Reading a nanobody interface around two tryptophans

Tryptophan is the largest and one of the rarest side chains in proteins, and this binding site has two, one on a helix and one on a strand. They belong to a DUF4476 domain-containing protein from Volvocaceae, a family of green algae. The binder is a nanobody, which meets its target through three loops: CDR1, CDR2 and CDR3. The structures and the binding outcomes described here are all computational predictions of interface quality, with no experimental measurement behind them.

Target sequence: MGAGASSAKRPPPEPTPAEIAALEQPFGREGGEMCFYCLPHDDEMKKRSPLVVMEVGPQGLRLMRPASDDCLYAYPWGQIHSWASADNRFSFRYFDDSKKAVVQSSLFLRDLEPLLTQIQTVIESILTDRKKLAIPAEKFAEVLQELQVAVSSGGSTPLDALQRHLTSEYYFWSAQGRQVLAAIPSAFDKIEVAVLLHGRLIDQNRFSHILETLESQADRDNVWHRITQLKKLSSKMAPSARH
Starting nanobody: EVQLVESGGGLVQPGGSLRLSCAASGRTSSILAMAWFRQAPGQEREFVAGITIILGRTLYADSVRGRFTNSRDNSKNTLYLQMNSLRAEDTAVYYCAAARSMGFGVDFDEEDMDYWGQGTLVTVSS

Predicted complex (target, then binder):
Amino acid sequence: MGAGASSAKRPPPEPTPAEIAALEQPFGREGGEMCFYCLPHDDEMKKRSPLVVMEVGPQGLRLMRPASDDCLYAYPWGQIHSWASADNRFSFRYFDDSKKAVVQSSLFLRDLEPLLTQIQTVIESILTDRKKLAIPAEKFAEVLQELQVAVSSGGSTPLDALQRHLTSEYYFWSAQGRQVLAAIPSAFDKIEVAVLLHGRLIDQNRFSHILETLESQADRDNVWHRITQLKKLSSKMAPSARH
Amino acid sequence: EVQLVESGGGLVQPGGSLRLSCAASGRTSSILAMAWFRQAPGQEREFVAGITIILGRTLYADSVRGRFTNSRDNSKNTLYLQMNSLRAEDTAVYYCAAARSMGFGVDFDEEDMDYWGQGTLVTVSS
């Protein structure tokens, strides 16, 4: 039996227009979340539920079992790289910690504009809130001076000096993050600080500009690996819904 | 596919005004963001102004903030750049760009743009 060239995997079949048209209307929740009925495209996701409710809110995208509080998949905004849409398909790229790579998932829904509107509204609300917590210029100058003292005196590490400010409610612009890393001579300390800064950026999508201060691709990859490990721990310790 | 066609460039004196237009055609329903970039001779292309399609949120480079206004005509899929108080350093080829994807943050990064116009020349000279 000659096995000729193996074919690339076929993408899963798309839902029919009739299946999409049958989806129920979106609905809101009290916390400002909006919920959208979706048909997953991914076979693994379909096996868990052929119909999901995508809840879009401050915590990110959550795929819920219909008429249930059962959360099948959760995608915090910090894990979502980008999204795109066409026709009735919504696609998003996210960092999958089990694969240690950015992957894409797609879902089909009846009307993309309300979903995209909700996503943009939530993101802009988060950015507005982060901007209100932007570190004031004079306090950022204190952070830089404290780092310089730590570097020159050796009394504390750059990480220790910065952590006092990262336990406050302040957020940083990526340009400030670049200044912080530029002030640190040790590649090891740069990696530690970059990992810590990732979740405290206003313009988090520009994190790669901070990583440019690392000369080695191996060091930049290490930063992403470490960020993945932190998100893994955060996922297991789910936000304070414990009672 | 999406095609972008810029127009409105030309020669203008310092302190003058121009309005650039970018007409988008084709599968424009997939576009989530549009932006203007410019490139002066011997320099890298730089961001000028951007707008998100759904909410119409605008962003400006510091060098043009307060002088340039980005706007969009939803009915015509046309992006405009009103340029006032023009300076010699605004001399550049201006490019319209569009993106099919968006991310978290305040960004109109060049590498995220999927479609580019051919550019329109703006010359600010006495």

Residues are numbered sequentially along each chain. The target's tryptophans are Trp77 on the helix and Trp83 on the strand. In the starting pose, the binder's CDR3 residue Phe104 sits among the target's Trp77, Ile123, Ile126, Leu127, Arg130 and Gln204, while Met102 pairs backbone to backbone with Trp83. In CDR2, Ile54 and Leu55 lie along the helix carrying Glu113, Leu116, Thr117 and Gln120, and Arg57 forms a salt bridge with Glu124. Asp109, in CDR3, forms another with Arg206. Each round mutates the working design, which is replaced only when a variant ranks above it.

What happens if CDR2 Leu55 to His is combined with CDR3 Ser101 to Leu? The variant is far less likely to bind, by the model, and the working design stays. Leu55 had rested on the target's Gln120, and Ser101 had lightly met Trp83 and Ala84; now the model can't settle the binder on the site. Histidine is more polar than leucine and may suit this spot less, but either mutation could be to blame.

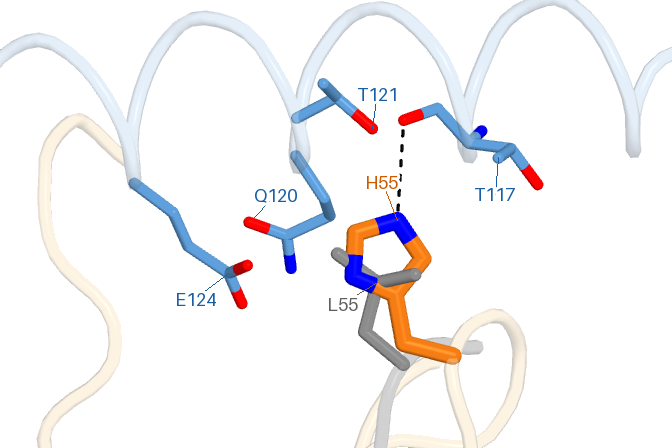
The binder's Leu55 to His, with the old side chain in gray, the new one in orange, and the target's Thr117, Gln120, Thr121 and Glu124 in blue. These views use one predicted model apiece and draw its polar contacts as dashes; the text counts only contacts that most of the models share.

Can the loops take Ile54 to Leu, Arg100 to Phe and Phe104 to Ser together? The modelled interface deteriorates badly, so nothing is carried forward. No reliable placement remains to compare. Phe104 had filled the greasy patch around the target's Trp77 and Ile123, and serine is probably too small and polar to replace it. The other two mutations may add to the damage.

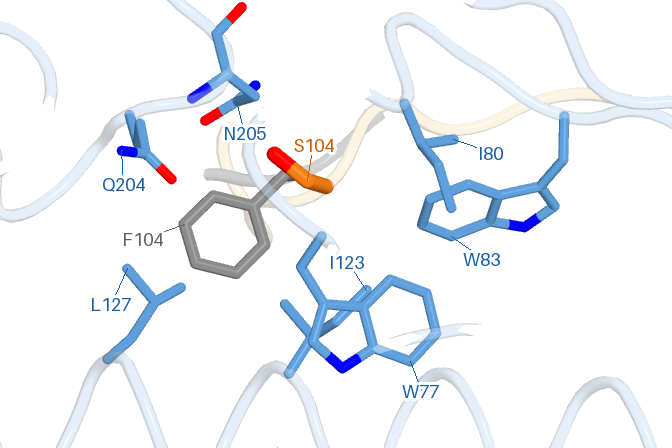
The binder's Phe104 to Ser, near the target's Trp77, Ile80, Trp83, Ile123, Leu127, Gln204 and Asn205.

Would a greasy but non-aromatic residue serve at 104? This round pairs Phe104 to Leu with Leu55 to Phe and Gly103 to Ser. It is predicted to impair binding severely, and the working design is kept. Again the model finds no dependable pose. Leucine stays greasy but lacks phenylalanine's flat ring, which may matter beside Trp77. With three mutations at once, that remains a suspicion.

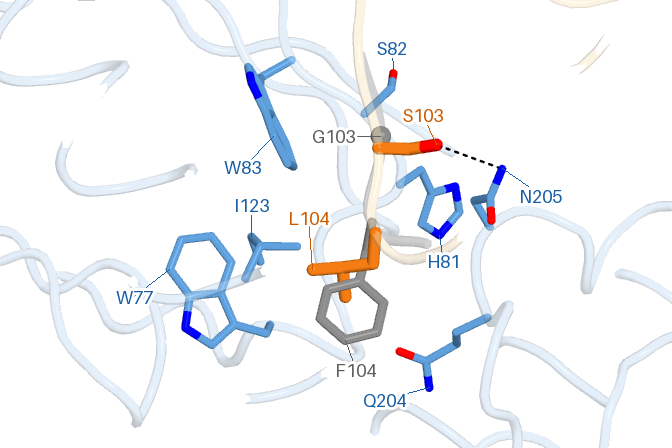
The binder's Phe104 to Leu and Gly103 to Ser, near the target's Trp77, His81, Ser82, Trp83, Ile123, Gln204 and Asn205.

What about a charge there, with Phe104 to Asp beside Gly105 to His? By the model, this variant is much less likely to bind, and it is dropped. Gly105 had only grazed the target's Ile123, Leu127 and Asn205, whereas Phe104 was central. A negative charge is a likely misfit among the target's greasy side chains, though the histidine may also contribute to the loss of a stable pose.

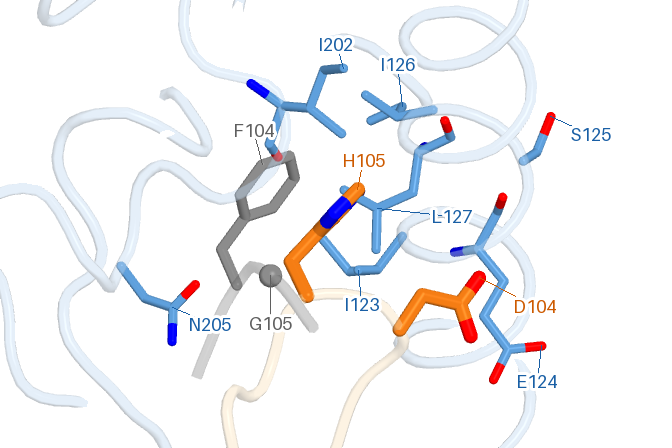
The binder's Phe104 to Asp and Gly105 to His, with the variant laid onto the earlier design's pose, near the target's Ile123, Glu124, Ser125, Ile126, Leu127, Ile202 and Asn205.

How does the interface respond to Leu55 to Val, Ser101 to Asn and Val106 to Tyr? It is predicted to improve, and all three mutations enter the working design. Val55 now touches the target's Thr117 as well as Gln120, though Ile54 gives up its own contact with Thr117. Asn101 adds a glancing touch to Ser82, and Tyr106 only brushes Asn205. These small shifts don't explain the gain.

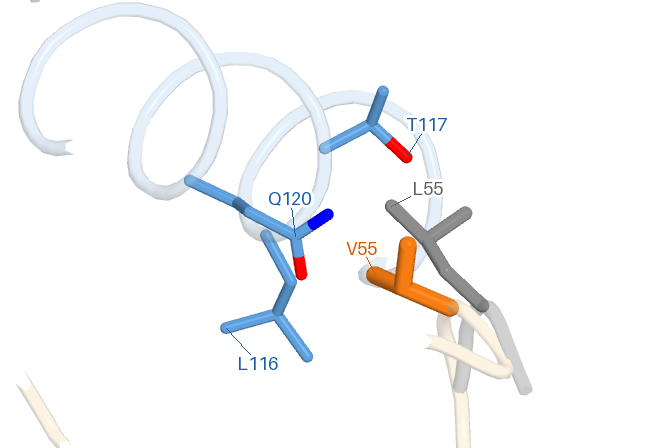
The binder's Leu55 to Val, with the old binder laid onto the new pose, near the target's Leu116, Thr117 and Gln120.

Does CDR3 do better or worse with Asn101 to Ser and Gly103 to Ser? This variant is more likely to bind, by the model, and becomes the working design. Position 101 is back to its original serine, with the same light contacts. Ser103 hydrogen-bonds to the target's Asn205, as do Asp107 and the backbone of Phe104, and Asp107 also rests on Arg206. Serine offers a small polar group where glycine has no side chain, a plausible part of the gain.

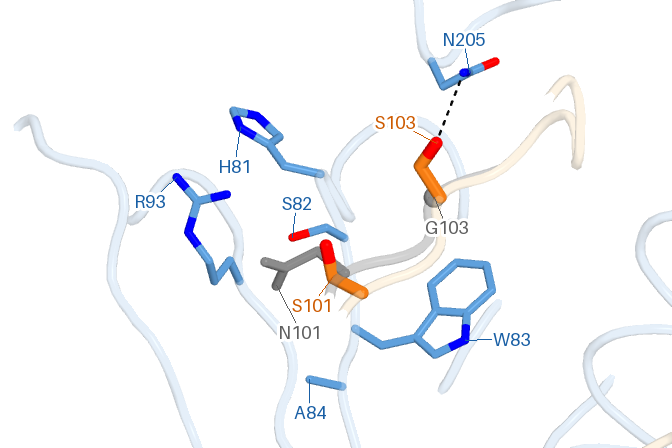
The binder's Gly103 to Ser and Asn101 to Ser, near the target's His81, Ser82, Trp83, Ala84, Arg93 and Asn205.

Could Phe104 to Asn work alongside Gly105 to Arg? The model ranks the pair far lower for binding, and the working design stands. Phe104's broad contacts and its backbone hydrogen bond to Asn205 can no longer be traced, because the pose itself is lost. Asparagine is polar, so it probably suits the greasy patch poorly; the bulky, charged arginine next door is a second suspect.

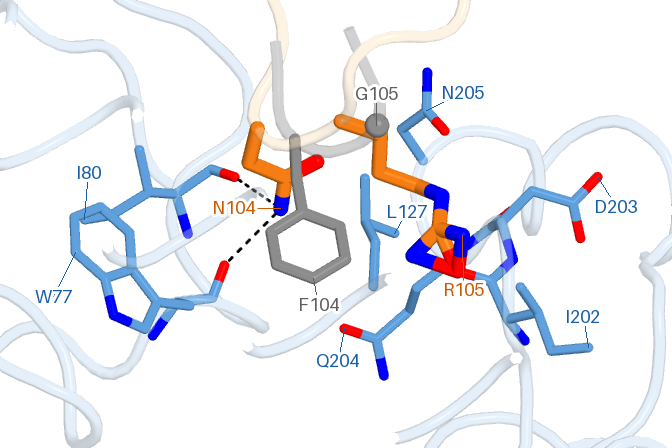
The binder's Phe104 to Asn and Gly105 to Arg, near the target's Trp77, Ile80, Leu127, Ile202, Asp203, Gln204 and Asn205.

What if Ser103 to Gly, Phe104 to Ile and Tyr106 to Leu arrive together? Binding is predicted to be strongly impaired, and the mutations are discarded. Here the pose survives. Ile104 still meets the target's Trp77 and Ile123 and gains Ile80, Trp83 and Asn205, but loses Ile126, Leu127, Arg130 and Gln204. Leu106 keeps tyrosine's contacts with Trp83, Gln120 and Ile123 and adds Glu124. The hydrogen bonds from positions 103 and 107 to Asn205 vanish, which may weaken that corner.

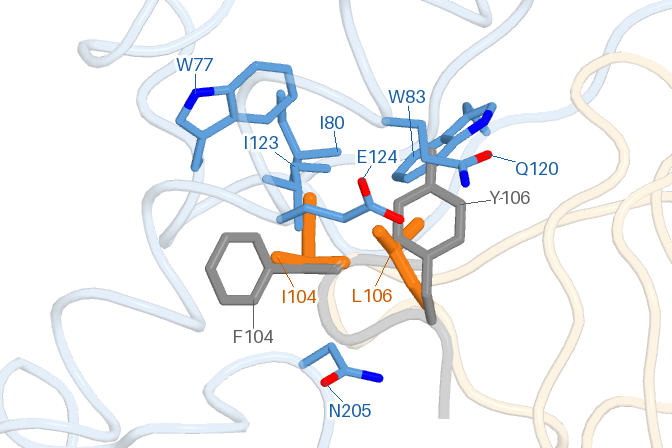
The binder's Phe104 to Ile and Tyr106 to Leu, near the target's Trp77, Ile80, Trp83, Gln120, Ile123, Glu124 and Asn205.

Is the interface helped or hurt by Val55 to Leu with Asp107 to Thr? The modelled interface improves, and both mutations are carried forward. Leu55, the original residue, touches Thr117 and Gln120 just as valine did. Thr107 keeps the hydrogen bond to the target's Asn205 and the contact with Arg206 but gives up a salt bridge to that arginine. The contacts alone don't account for the improvement.

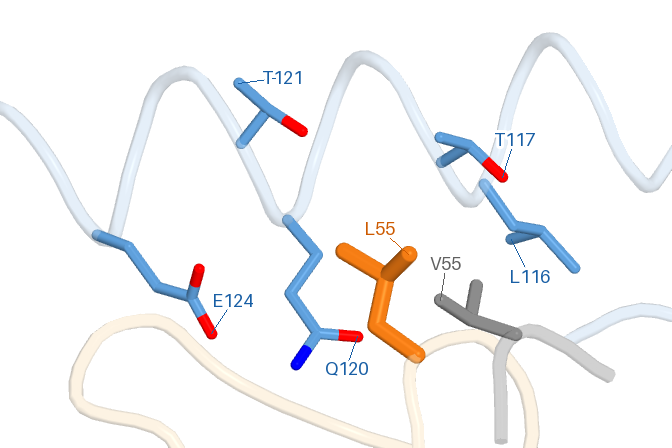
The binder's Val55 to Leu, near the target's Leu116, Thr117, Gln120, Thr121 and Glu124.

How much depends on polarity and charge in CDR3, if Ser103 to Met joins Asp109 to Asn? This variant is far less likely to bind, by the model, so the working design is unchanged. Met103 touches the target's Ser82 and Asn205 but makes no hydrogen bond. Asn109 hydrogen-bonds to Arg206, yet being uncharged it can't keep the salt bridge, a probable cost. Tyr106 also trades Trp83, Gln120 and Ile123 for Glu124 and Leu127.

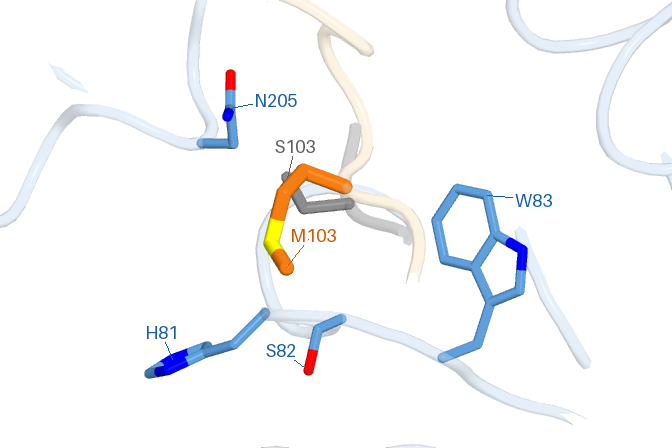
The binder's Ser103 to Met, near the target's His81, Ser82, Trp83 and Asn205.

Can greasier side chains replace threonines, with Thr52 to Ile, Ile54 to Val and Thr107 to Val? The variant is predicted to bind less well, though the drop is milder than a collapse, and it is not kept. Ile52 still touches the target's Gln120 but can't hydrogen-bond to it through its side chain, and Val107 loses its hold on Asn205 and Arg206. Those lost polar contacts probably matter. Val54 keeps Leu116 and Thr117 and adds Glu113, while Tyr106 moves from Trp83, Gln120 and Ile123 to Asn205 and Arg206.

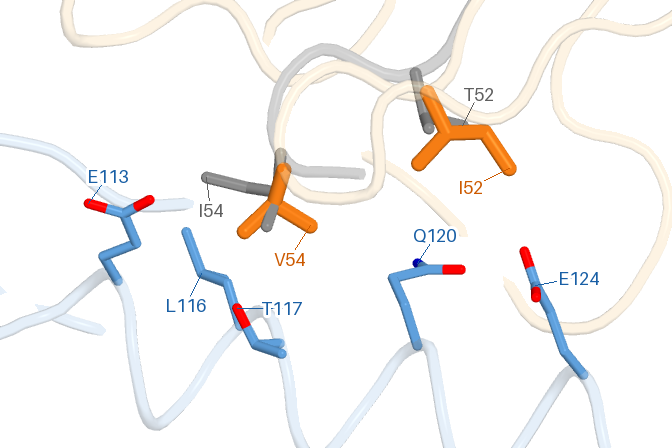
The binder's Ile54 to Val and Thr52 to Ile, near the target's Glu113, Leu116, Thr117, Gln120 and Glu124.

What do Ser29 to Thr in CDR1 and Ser101 to His in CDR3 change? Almost nothing: the variant is about as likely to bind, by the model, and the working design remains. Thr29 skims the target's Ser85 and Asp87 as serine did. His101 settles more firmly against Ala84, but that extra contact brings no predicted benefit, perhaps because both positions lie at the margin of the interface.

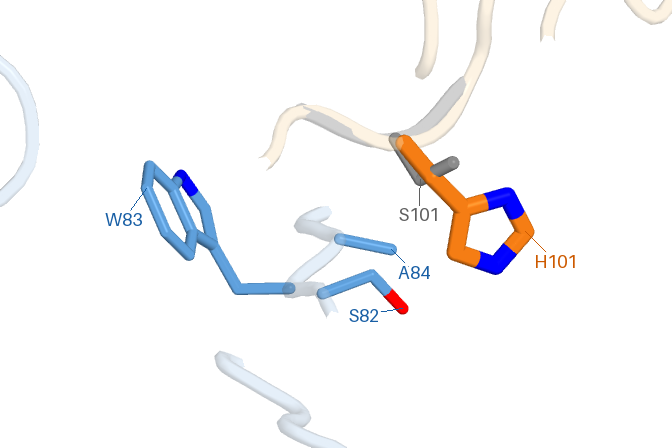
The binder's Ser101 to His, near the target's Ser82, Trp83 and Ala84.

Does isoleucine at 104 fare differently when Phe104 to Ile comes with Arg100 to Leu and Ser103 to Gly? The modelled interface deteriorates sharply, and the working design is retained. Ile104 holds on to the target's Trp77 and Ile123 and a backbone hydrogen bond to Asn205, but loses its four other partners. Leu100 touches the same residues as arginine did, while Gly103 makes no hydrogen bond. Isoleucine's smaller side chain probably covers too little of the patch.

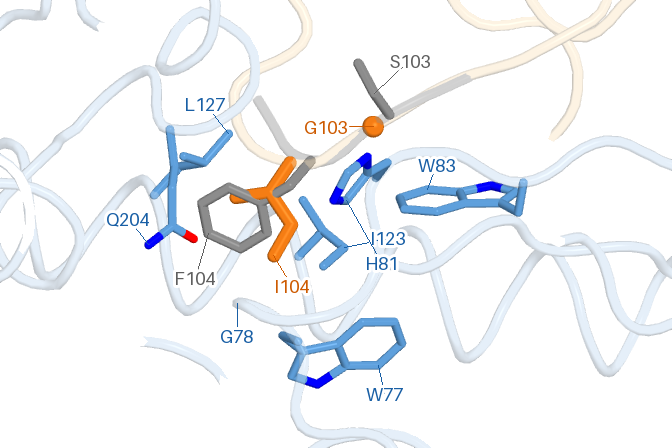
The binder's Phe104 to Ile and Ser103 to Gly, near the target's Trp77, Gly78, His81, Trp83, Ile123, Leu127 and Gln204.

And if Phe104 to Ile is joined only by Ile54 to Val? Binding is again predicted to be much weaker, and neither mutation is adopted. Val54 keeps isoleucine's contacts with the target's Leu116 and Thr117. Ile104 is left with Trp77 and Ile123 and loses the backbone hydrogen bond to Asn205. That makes the missing aromatic ring the likelier cause, though not a proven one.

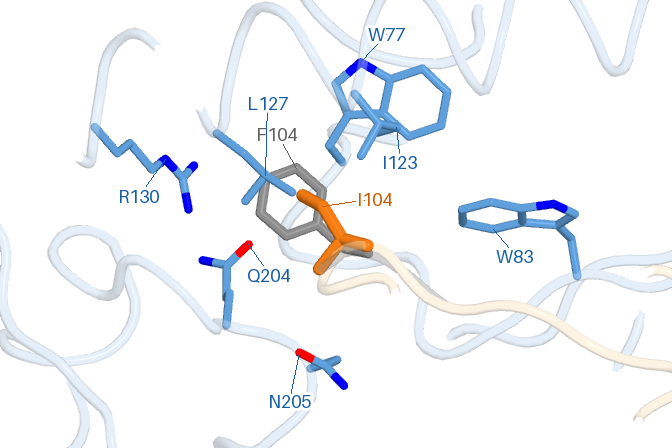
The binder's Phe104 to Ile, near the target's Trp77, Trp83, Ile123, Leu127, Arg130, Gln204 and Asn205.

Where do Ile54 to Met, Ser103 to Tyr and Tyr106 to Asn lead? To a variant far less likely to bind, by the model, and the working design holds its place. Met54 even adds the target's Glu113 to its contacts. But Tyr103 swaps the hydrogen bond to Asn205 for contact with Ser82, Asn106 merely skims Asn205 and Arg206, and Thr107 loses both of its partners. Small, polar asparagine probably can't stand in for tyrosine near Trp83 and Ile123.

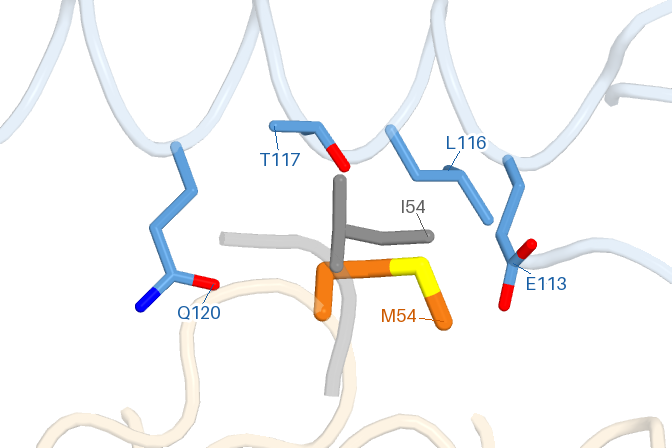
The binder's Ile54 to Met, near the target's Glu113, Leu116, Thr117 and Gln120.

The overall best is therefore the design that took in Val55 to Leu and Asp107 to Thr. It differs from the start at three CDR3 positions, Gly103 to Ser, Val106 to Tyr and Asp107 to Thr, and is predicted to bind far better.

Best design: EVQLVESGGGLVQPGGSLRLSCAASGRTSSILAMAWFRQAPGQEREFVAGITIILGRTLYADSVRGRFTNSRDNSKNTLYLQMNSLRAEDTAVYYCAAARSMSFGYTFDEEDMDYWGQGTLVTVSS

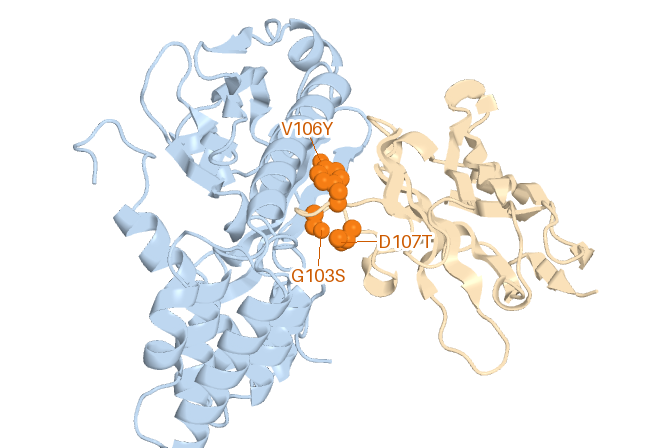
The whole final complex, with the target in pale blue, the binder in pale orange, and the side chains that differ from the start as orange spheres.

What does this target want from a binder? Above all, the predictions favor an aromatic residue at 104, set among the target's Trp77, Ile123, Ile126, Leu127, Arg130 and Gln204. Serine, leucine, aspartate, asparagine and isoleucine all appear there only in much weaker variants, always with other mutations. Near Asn205, they favor a small polar serine at 103 and threonine at 107; glycine, methionine and tyrosine at 103 and valine at 107 each came with losses. Tyrosine looks best at 106, beside Trp83, Gln120 and Ile123, and a negative charge at 109 answers Arg206.

Along the helix, threonine at 52 can hydrogen-bond to Gln120, and greasy, branched side chains suit 54 and 55, where leucine and valine both served at 55. Arg57, never mutated, pairs with Glu124. Position 101 is forgiving of serine, asparagine and histidine. The things to avoid are polar or charged replacements at 104, and trading the polar contacts around Asn205 and Arg206 for grease. Since no mutation was tried alone, these remain preferences of the model, worth testing one at a time.